The target is a bacterial acyl-CoA thioesterase, from a class of enzymes that hydrolyze the thioester bond of acyl-CoA. The site combines an exposed strand edge with a neighboring helix and loops.

Target sequence: MISYTFSTKVFYKDIDKMGIVYYSRYLEFFEQARTETLNNINLKIKNLEILGFYLPVIKVECTYLKSVRLEDIINIKCRIFSIPKSKLRFDYDVYKNDEKVKVASGFTEHAFLNIKKNKPVKPPTSLLNKIKAYF

Starting minibinder, 83 residues: GPDYLTLTIRAEFTDDGTVRIYVRVNGDPTEVRELKNAPKSEIQAVFRELTRLGEGPDSFREEVDAKEFLSRSLDRIFPFRFR

Here is the predicted structure of the unmutated complex.
Amino acid sequence: MISYTFSTKVFYKDIDKMGIVYYSRYLEFFEQARTETLNNINLKIKNLEILGFYLPVIKVECTYLKSVRLEDIINIKCRIFSIPKSKLRFDYDVYKNDEKVKVASGFTEHAFLNIKKNKPVKPPTSLLNKIKAYF
Amino acid sequence: GPDYLTLTIRAEFTDDGTVRIYVRVNGDPTEVRELKNAPKSEIQAVFRELTRLGEGPDSFREEVDAKEFLSRSLDRIFPFRFR
């Protein structure tokens, strides 16, 4: 299993006029967390693009449980539970108060897209080998 | 308040340009809408309608959150799905 926790502080740009974090901001937190998760296993998104692949999201879910406010520190635990066969899935759990309060959860599913052909493909062997090292 | 409201939002994108948006509030049945090759503004309007983000919350939050959710998520997460 791959697991990485990305932590960030909530600022004015993240909150609505009622003082809570916009629901849409959570999907950007997910993006930051999965990017850092891949970086932690030496998979940079830019390098995948150089190799001719995109990882577009084909499915996203977020469940909103509790609000988050200005200057809260949130922890986004990002996990990969399985070696991808055709799609790469990230699961997210979002916390505040030093991981004591769960505020949201969700997932993203990604296709492996060949840039030149603009078609879905199987996961590249180089990516699979890096992921397999954690299973 | 929002601390005890459970909202689940899912979006699925298919190769044929269909977007399915699923919304569930608490234990209520899931509501679904399909959009095919729709402009961003139409997708935003449908999402706002389906989410009912204002169940208990004020309408200002519902309007702002739905608009921001679709605009930021679709531009950032699904770049090749919009032409």

The binder's first strand pairs with target residues I58 to Y64, while its second helix lies against the target helix running through S24, L27 and E31. All structures and binding changes here are computed, not measured. Each step mutates the binder and is compared with the baseline, the best design so far.

Step 1: with T8F, the binder is predicted to grip the target worse. On the binder's first strand, T8 packs against target E61 and hydrogen-bonds to target T63. Phenylalanine brings bulk and no hydroxyl, probably a poor match for these polar neighbors, and the variant has no reliable pose.

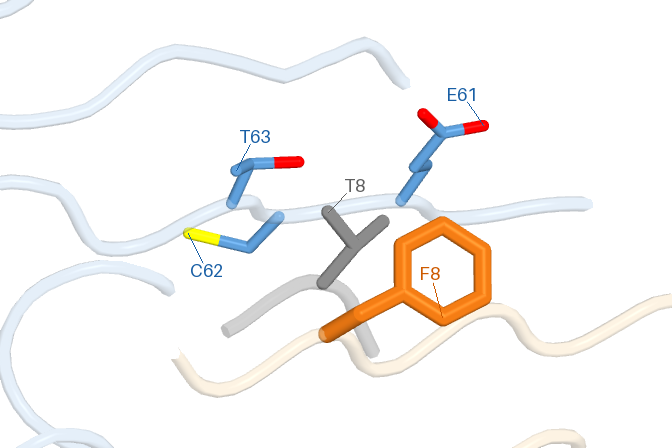
T8F beside target E61, C62 and T63, with the old side chain gray, the new one orange and target residues blue. Dashes in these pictures mark polar contacts in a single prediction; the text counts only contacts that most of the models share.

Step 2: if the binder is given E12I/F60L, it is expected to bind about as strongly. On the strand, I12 still touches target K59 but cannot keep glutamate's salt bridge, and loop residue L60 loses phenylalanine's contact with target K17. The pose shifts and salt bridges to target D16 and E28 also go, so the contacts don't explain the tie.

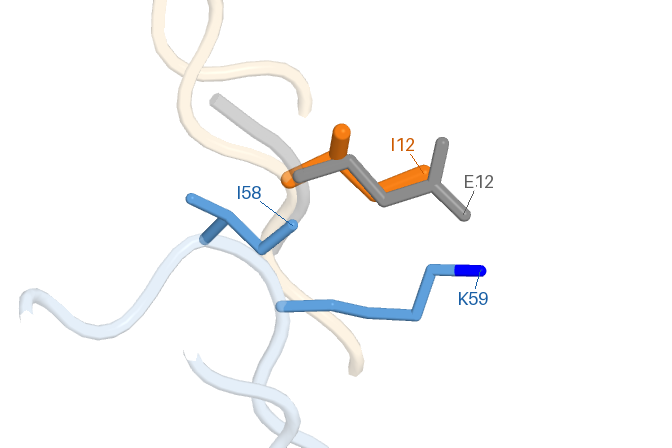
E12I near target I58 and K59.

Step 3: under F78L, predicted binding is essentially unaffected. F78, in the loop after the binder's second helix, rests on target V57 and V60, whereas leucine makes no lasting contact. That aromatic packing seems dispensable.

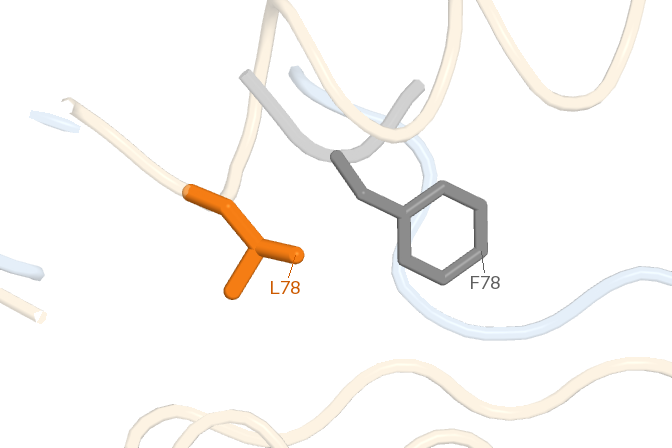
F78L, with the old binder overlaid on the new pose and no target residue close enough to draw.

Step 4: with L7V/L53M, the modelled complex holds about as before. The shorter V7 keeps its backbone pairing with target Y64 and its contact with target Y23, but gives up packing on the Y64 side chain. Position 53, in the binder's first helix, has no regular target contact either way.

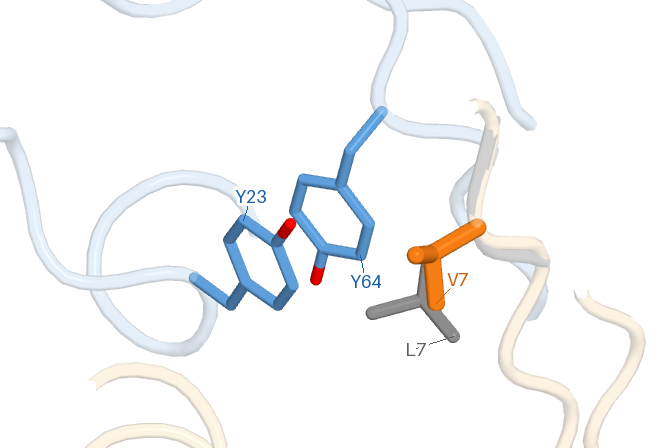
L7V next to target Y23 and Y64.

Step 5: with F60Y/F78Y, the predicted grip is about the same. Each loop ring gains a hydroxyl. Y60 leaves target K17 and only grazes target D16 and M18, while Y78 comes away from the target's two valines. New contacts elsewhere, including binder E68 with target R25, may compensate.

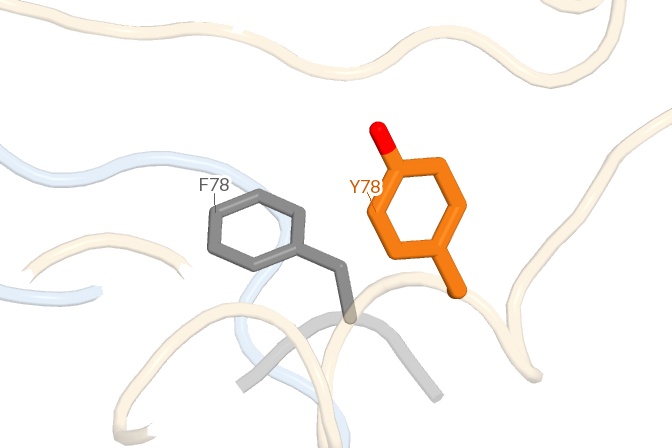
F78Y, with the old binder overlaid on the new pose and no target residue within drawing range.

Step 6: given A66E/L70W, the binder is expected to bind more strongly. Neither original residue on the second helix consistently reaches the target. Now E66 packs against target Y22 and W70 against target S24, so longer side chains plausibly fill space between the helices. The credit can't be divided, and the pair becomes the baseline.

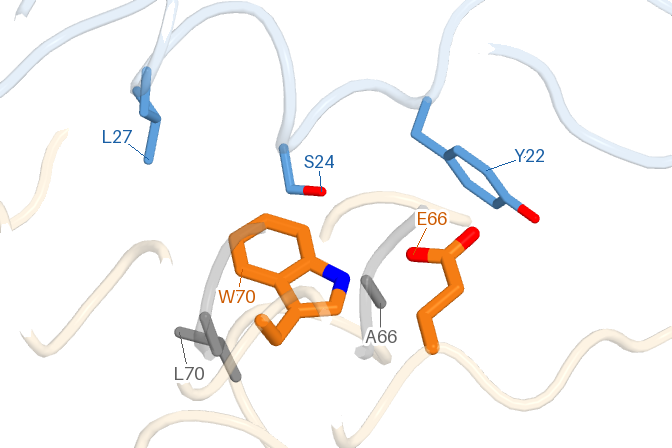
A66E and L70W by target Y22, S24 and L27, with the old binder overlaid on the new pose.

Step 7: under E12F/E62Q, predicted binding is worse. Both acids lose their charge near a target lysine: strand residue E12 pairs with K59, and loop residue E62 brushes K17. No dependable pose emerges. Since I12 was tolerated without the salt bridge, the ring or Q62 may be responsible.

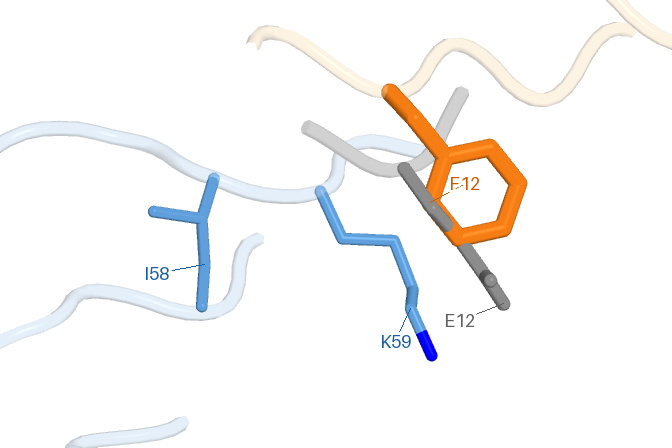
E12F near target I58 and K59.

Step 8: owing to A11Q/I77F, the modelled complex weakens and its pose becomes uncertain. Binder A11 pairs through its backbone with target V60, and I77, on the second helix, sits against target L27 and V57. Both replacements are larger and could crowd this hydrophobic patch.

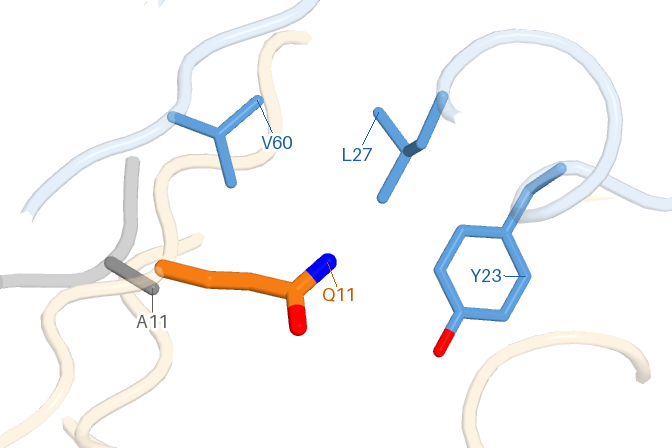
A11Q among target Y23, L27 and V60.

Step 9: with P2F/V23A, the binder is predicted to grip better, and this becomes the baseline. Position 2 is in the binder's N-terminal loop and position 23 in its second strand. Neither holds a target contact before or after, so the contacts leave the gain unexplained.

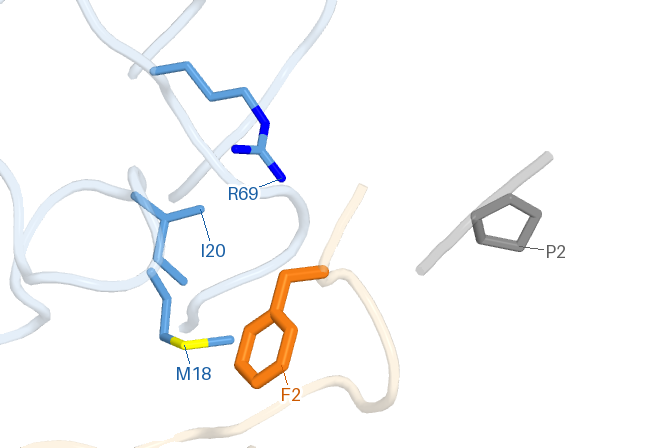
P2F with target M18, I20 and R69, the old binder overlaid on the new pose.

Step 10: if the binder takes L7I/W70L, it is expected to bind far less strongly. I7 stays on target Y64 but loses target Y23. Going back to leucine at 70 removes tryptophan's packing on target S24 and L27. Both changes thin the contact with the target helix, and either could be costly.

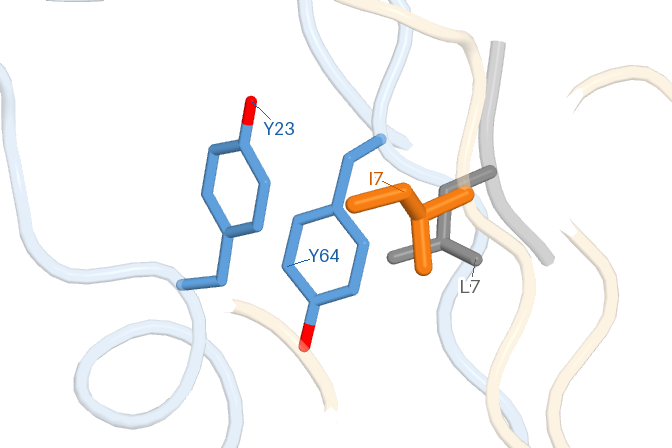
L7I next to target Y23 and Y64.

Step 11: under R10K/R83W, predicted binding is far worse, with no trustworthy pose. In the baseline, strand residue R10 packs against target E61 and forms a salt bridge with it, while the binder's terminal R83 just skims target N118. R10 has more to lose, but this pair can't separate the two.

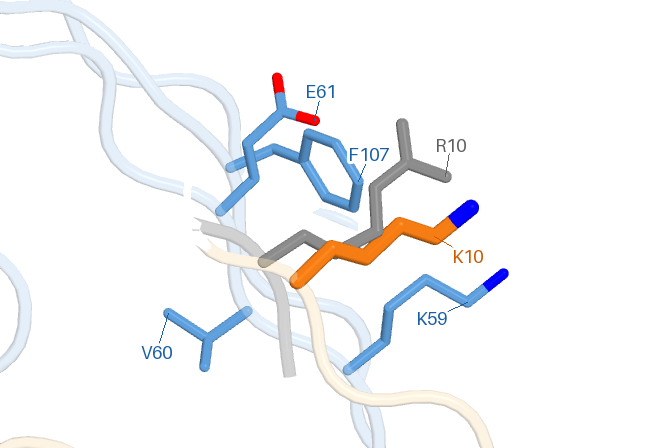
R10K by target K59, V60, E61 and F107, with the variant overlaid on the earlier design's pose.

Step 12: owing to F2L/R10A, the modelled complex weakens sharply. Binder L2 makes only glancing contact with target R69. A10 still touches target E61 but cannot pair with its charge, and binder E66 slips off target Y22. The missing salt bridge is the likeliest cause.

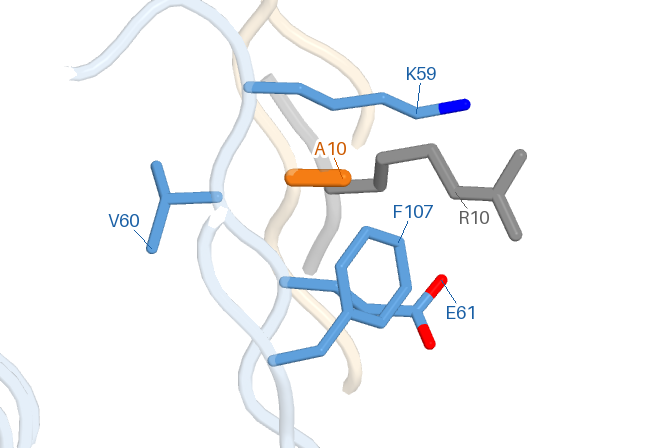
R10A by target K59, V60, E61 and F107.

Step 13: with R10K alone, the predicted grip is far worse and the pose is unresolved. Lysine keeps the positive charge, so charge alone is insufficient. Target E61 probably needs arginine's longer reach and flat guanidinium group, which can donate two hydrogen bonds to a carboxylate.

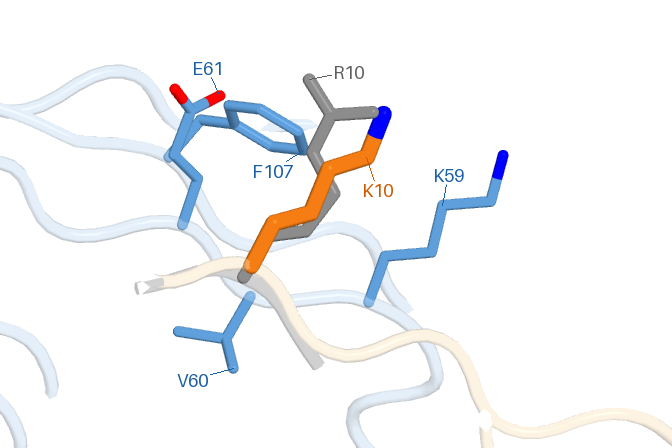
R10K near target K59, V60, E61 and F107.

Step 14: given F69R/S73I, the binder is expected to bind more strongly. On the second helix, F69 lies against target Y22 and R25. Arginine keeps the Y22 contact, hydrogen-bonds to the target's K13 backbone and forms a salt bridge with target E28, apparently outweighing repulsion from R25. I73 trades serine's hydrogen bond to the target's S24 backbone for packing on S24, L27 and E28. Both enter the baseline.

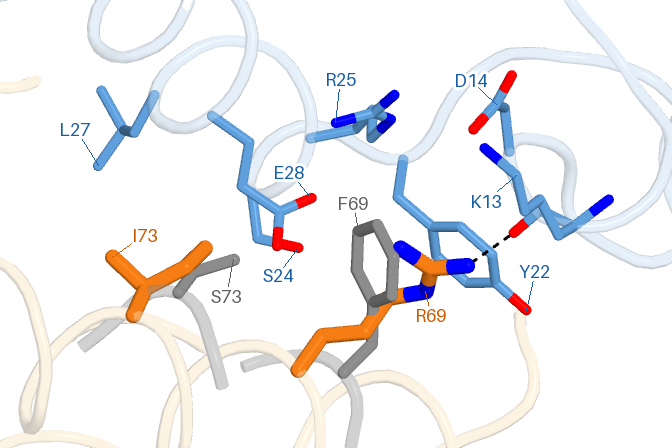
F69R and S73I against target K13, Y22, S24, R25, L27 and E28.

Step 15: under A11D/R69Y, predicted binding is worse. Y69 keeps the bond to target K13 but loses the salt bridge to target E28. D11 brings a charge to a hydrophobic area, and its backbone partner changes from target V60 to I58. The pose shifts, suggesting the strand has slipped out of register.

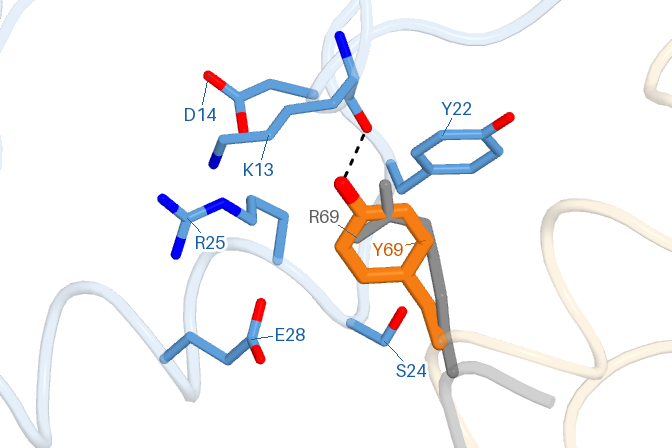
R69Y near target K13, Y22, R25 and E28.

Step 16: with T51L/F78N, the modelled complex holds about as before. On the binder's first helix, L51 reaches target Y64 as well as the Y23 that threonine touched. N78 all but leaves target V57, and binder I77 loses its backbone bond there. Gains and losses may cancel.

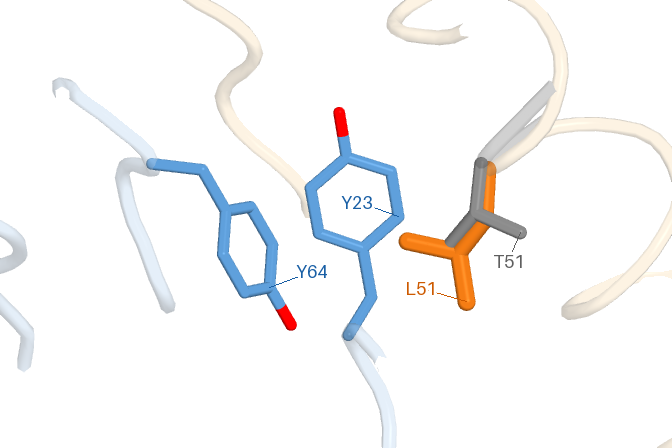
T51L next to target Y23 and Y64.

Step 17: with I77L/F78N, the binder is predicted to grip better. L77 preserves both packing and backbone bonding with target V57. N78 replaces ring packing with a hydrogen bond to that valine's backbone, and binder F80 gains contact with target Y54. F78N brought no gain alongside T51L, so leucine may matter, alone or by positioning the asparagine. This pair joins the baseline.

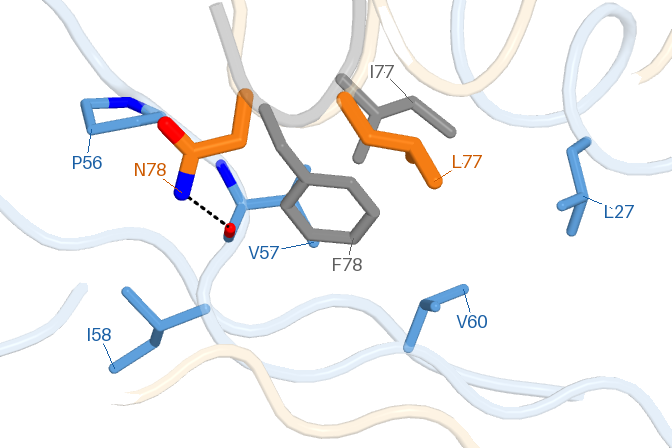
I77L and F78N around target L27, P56, V57, I58 and V60.

Step 18: if the binder carries F13D, it is expected to bind far less strongly. At the end of the first strand, aspartate keeps the backbone bond to target I58 but loses the ring's packing on it. The pose shifts, and the L77 backbone bond to target V57 and F80 contact with target Y54 disappear. A charge seems ill suited to this hydrophobic corner.

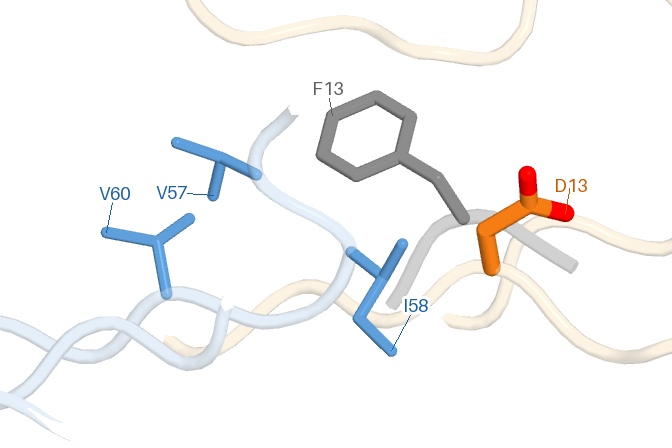
F13D beside target V57, I58 and V60.

Step 19: under F60P, predicted binding is better, and the mutation is kept. Both residues only graze target M18, but nearby binder E62 now packs against target K17. Proline may stiffen the loop in a helpful shape.

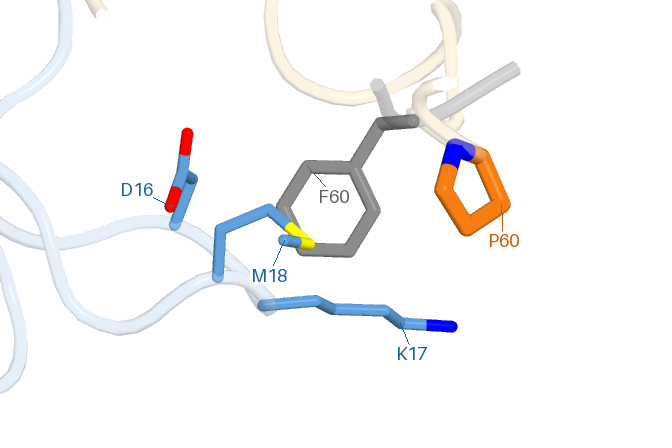
F60P near target D16, K17 and M18.

The best design carries P2F/V23A/F60P/A66E/F69R/L70W/S73I/I77L/F78N. It has a confidently modelled interface and is predicted to bind far better than the start.

Final sequence: GFDYLTLTIRAEFTDDGTVRIYARVNGDPTEVRELKNAPKSEIQAVFRELTRLGEGPDSPREEVDEKERWSRILDRLNPFRFR

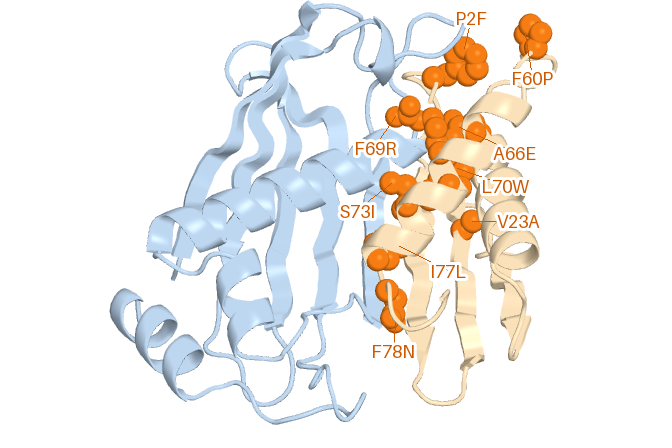
The final complex, with the target pale blue, the binder pale orange and side chains that differ from the start as orange spheres.

For this target, the predictions favor a binder strand, positions 7 to 13, paired with the target's I58 to Y64 edge. Single mutations give the clearest evidence: keep arginine at 10 for target E61, threonine at 8 for target T63, and a hydrophobic ring at 13 for target I58. Paired mutations suggest keeping alanine at 11 and leucine or valine at 7, against target Y23.

On the second helix, they favor E66 against target Y22, R69 reaching target E28, and hydrophobic W70, I73 and L77 covering target S24, L27 and V57, though all arrived in pairs. In the loops, proline is favored at 60, and 78 tolerates several side chains, with asparagine able to bond to the target's V57 backbone. The changes to avoid are a bulky ring at 8, lysine at 10, an acid at 13 and, less certainly, larger or charged side chains at 11 and a smaller one at 70.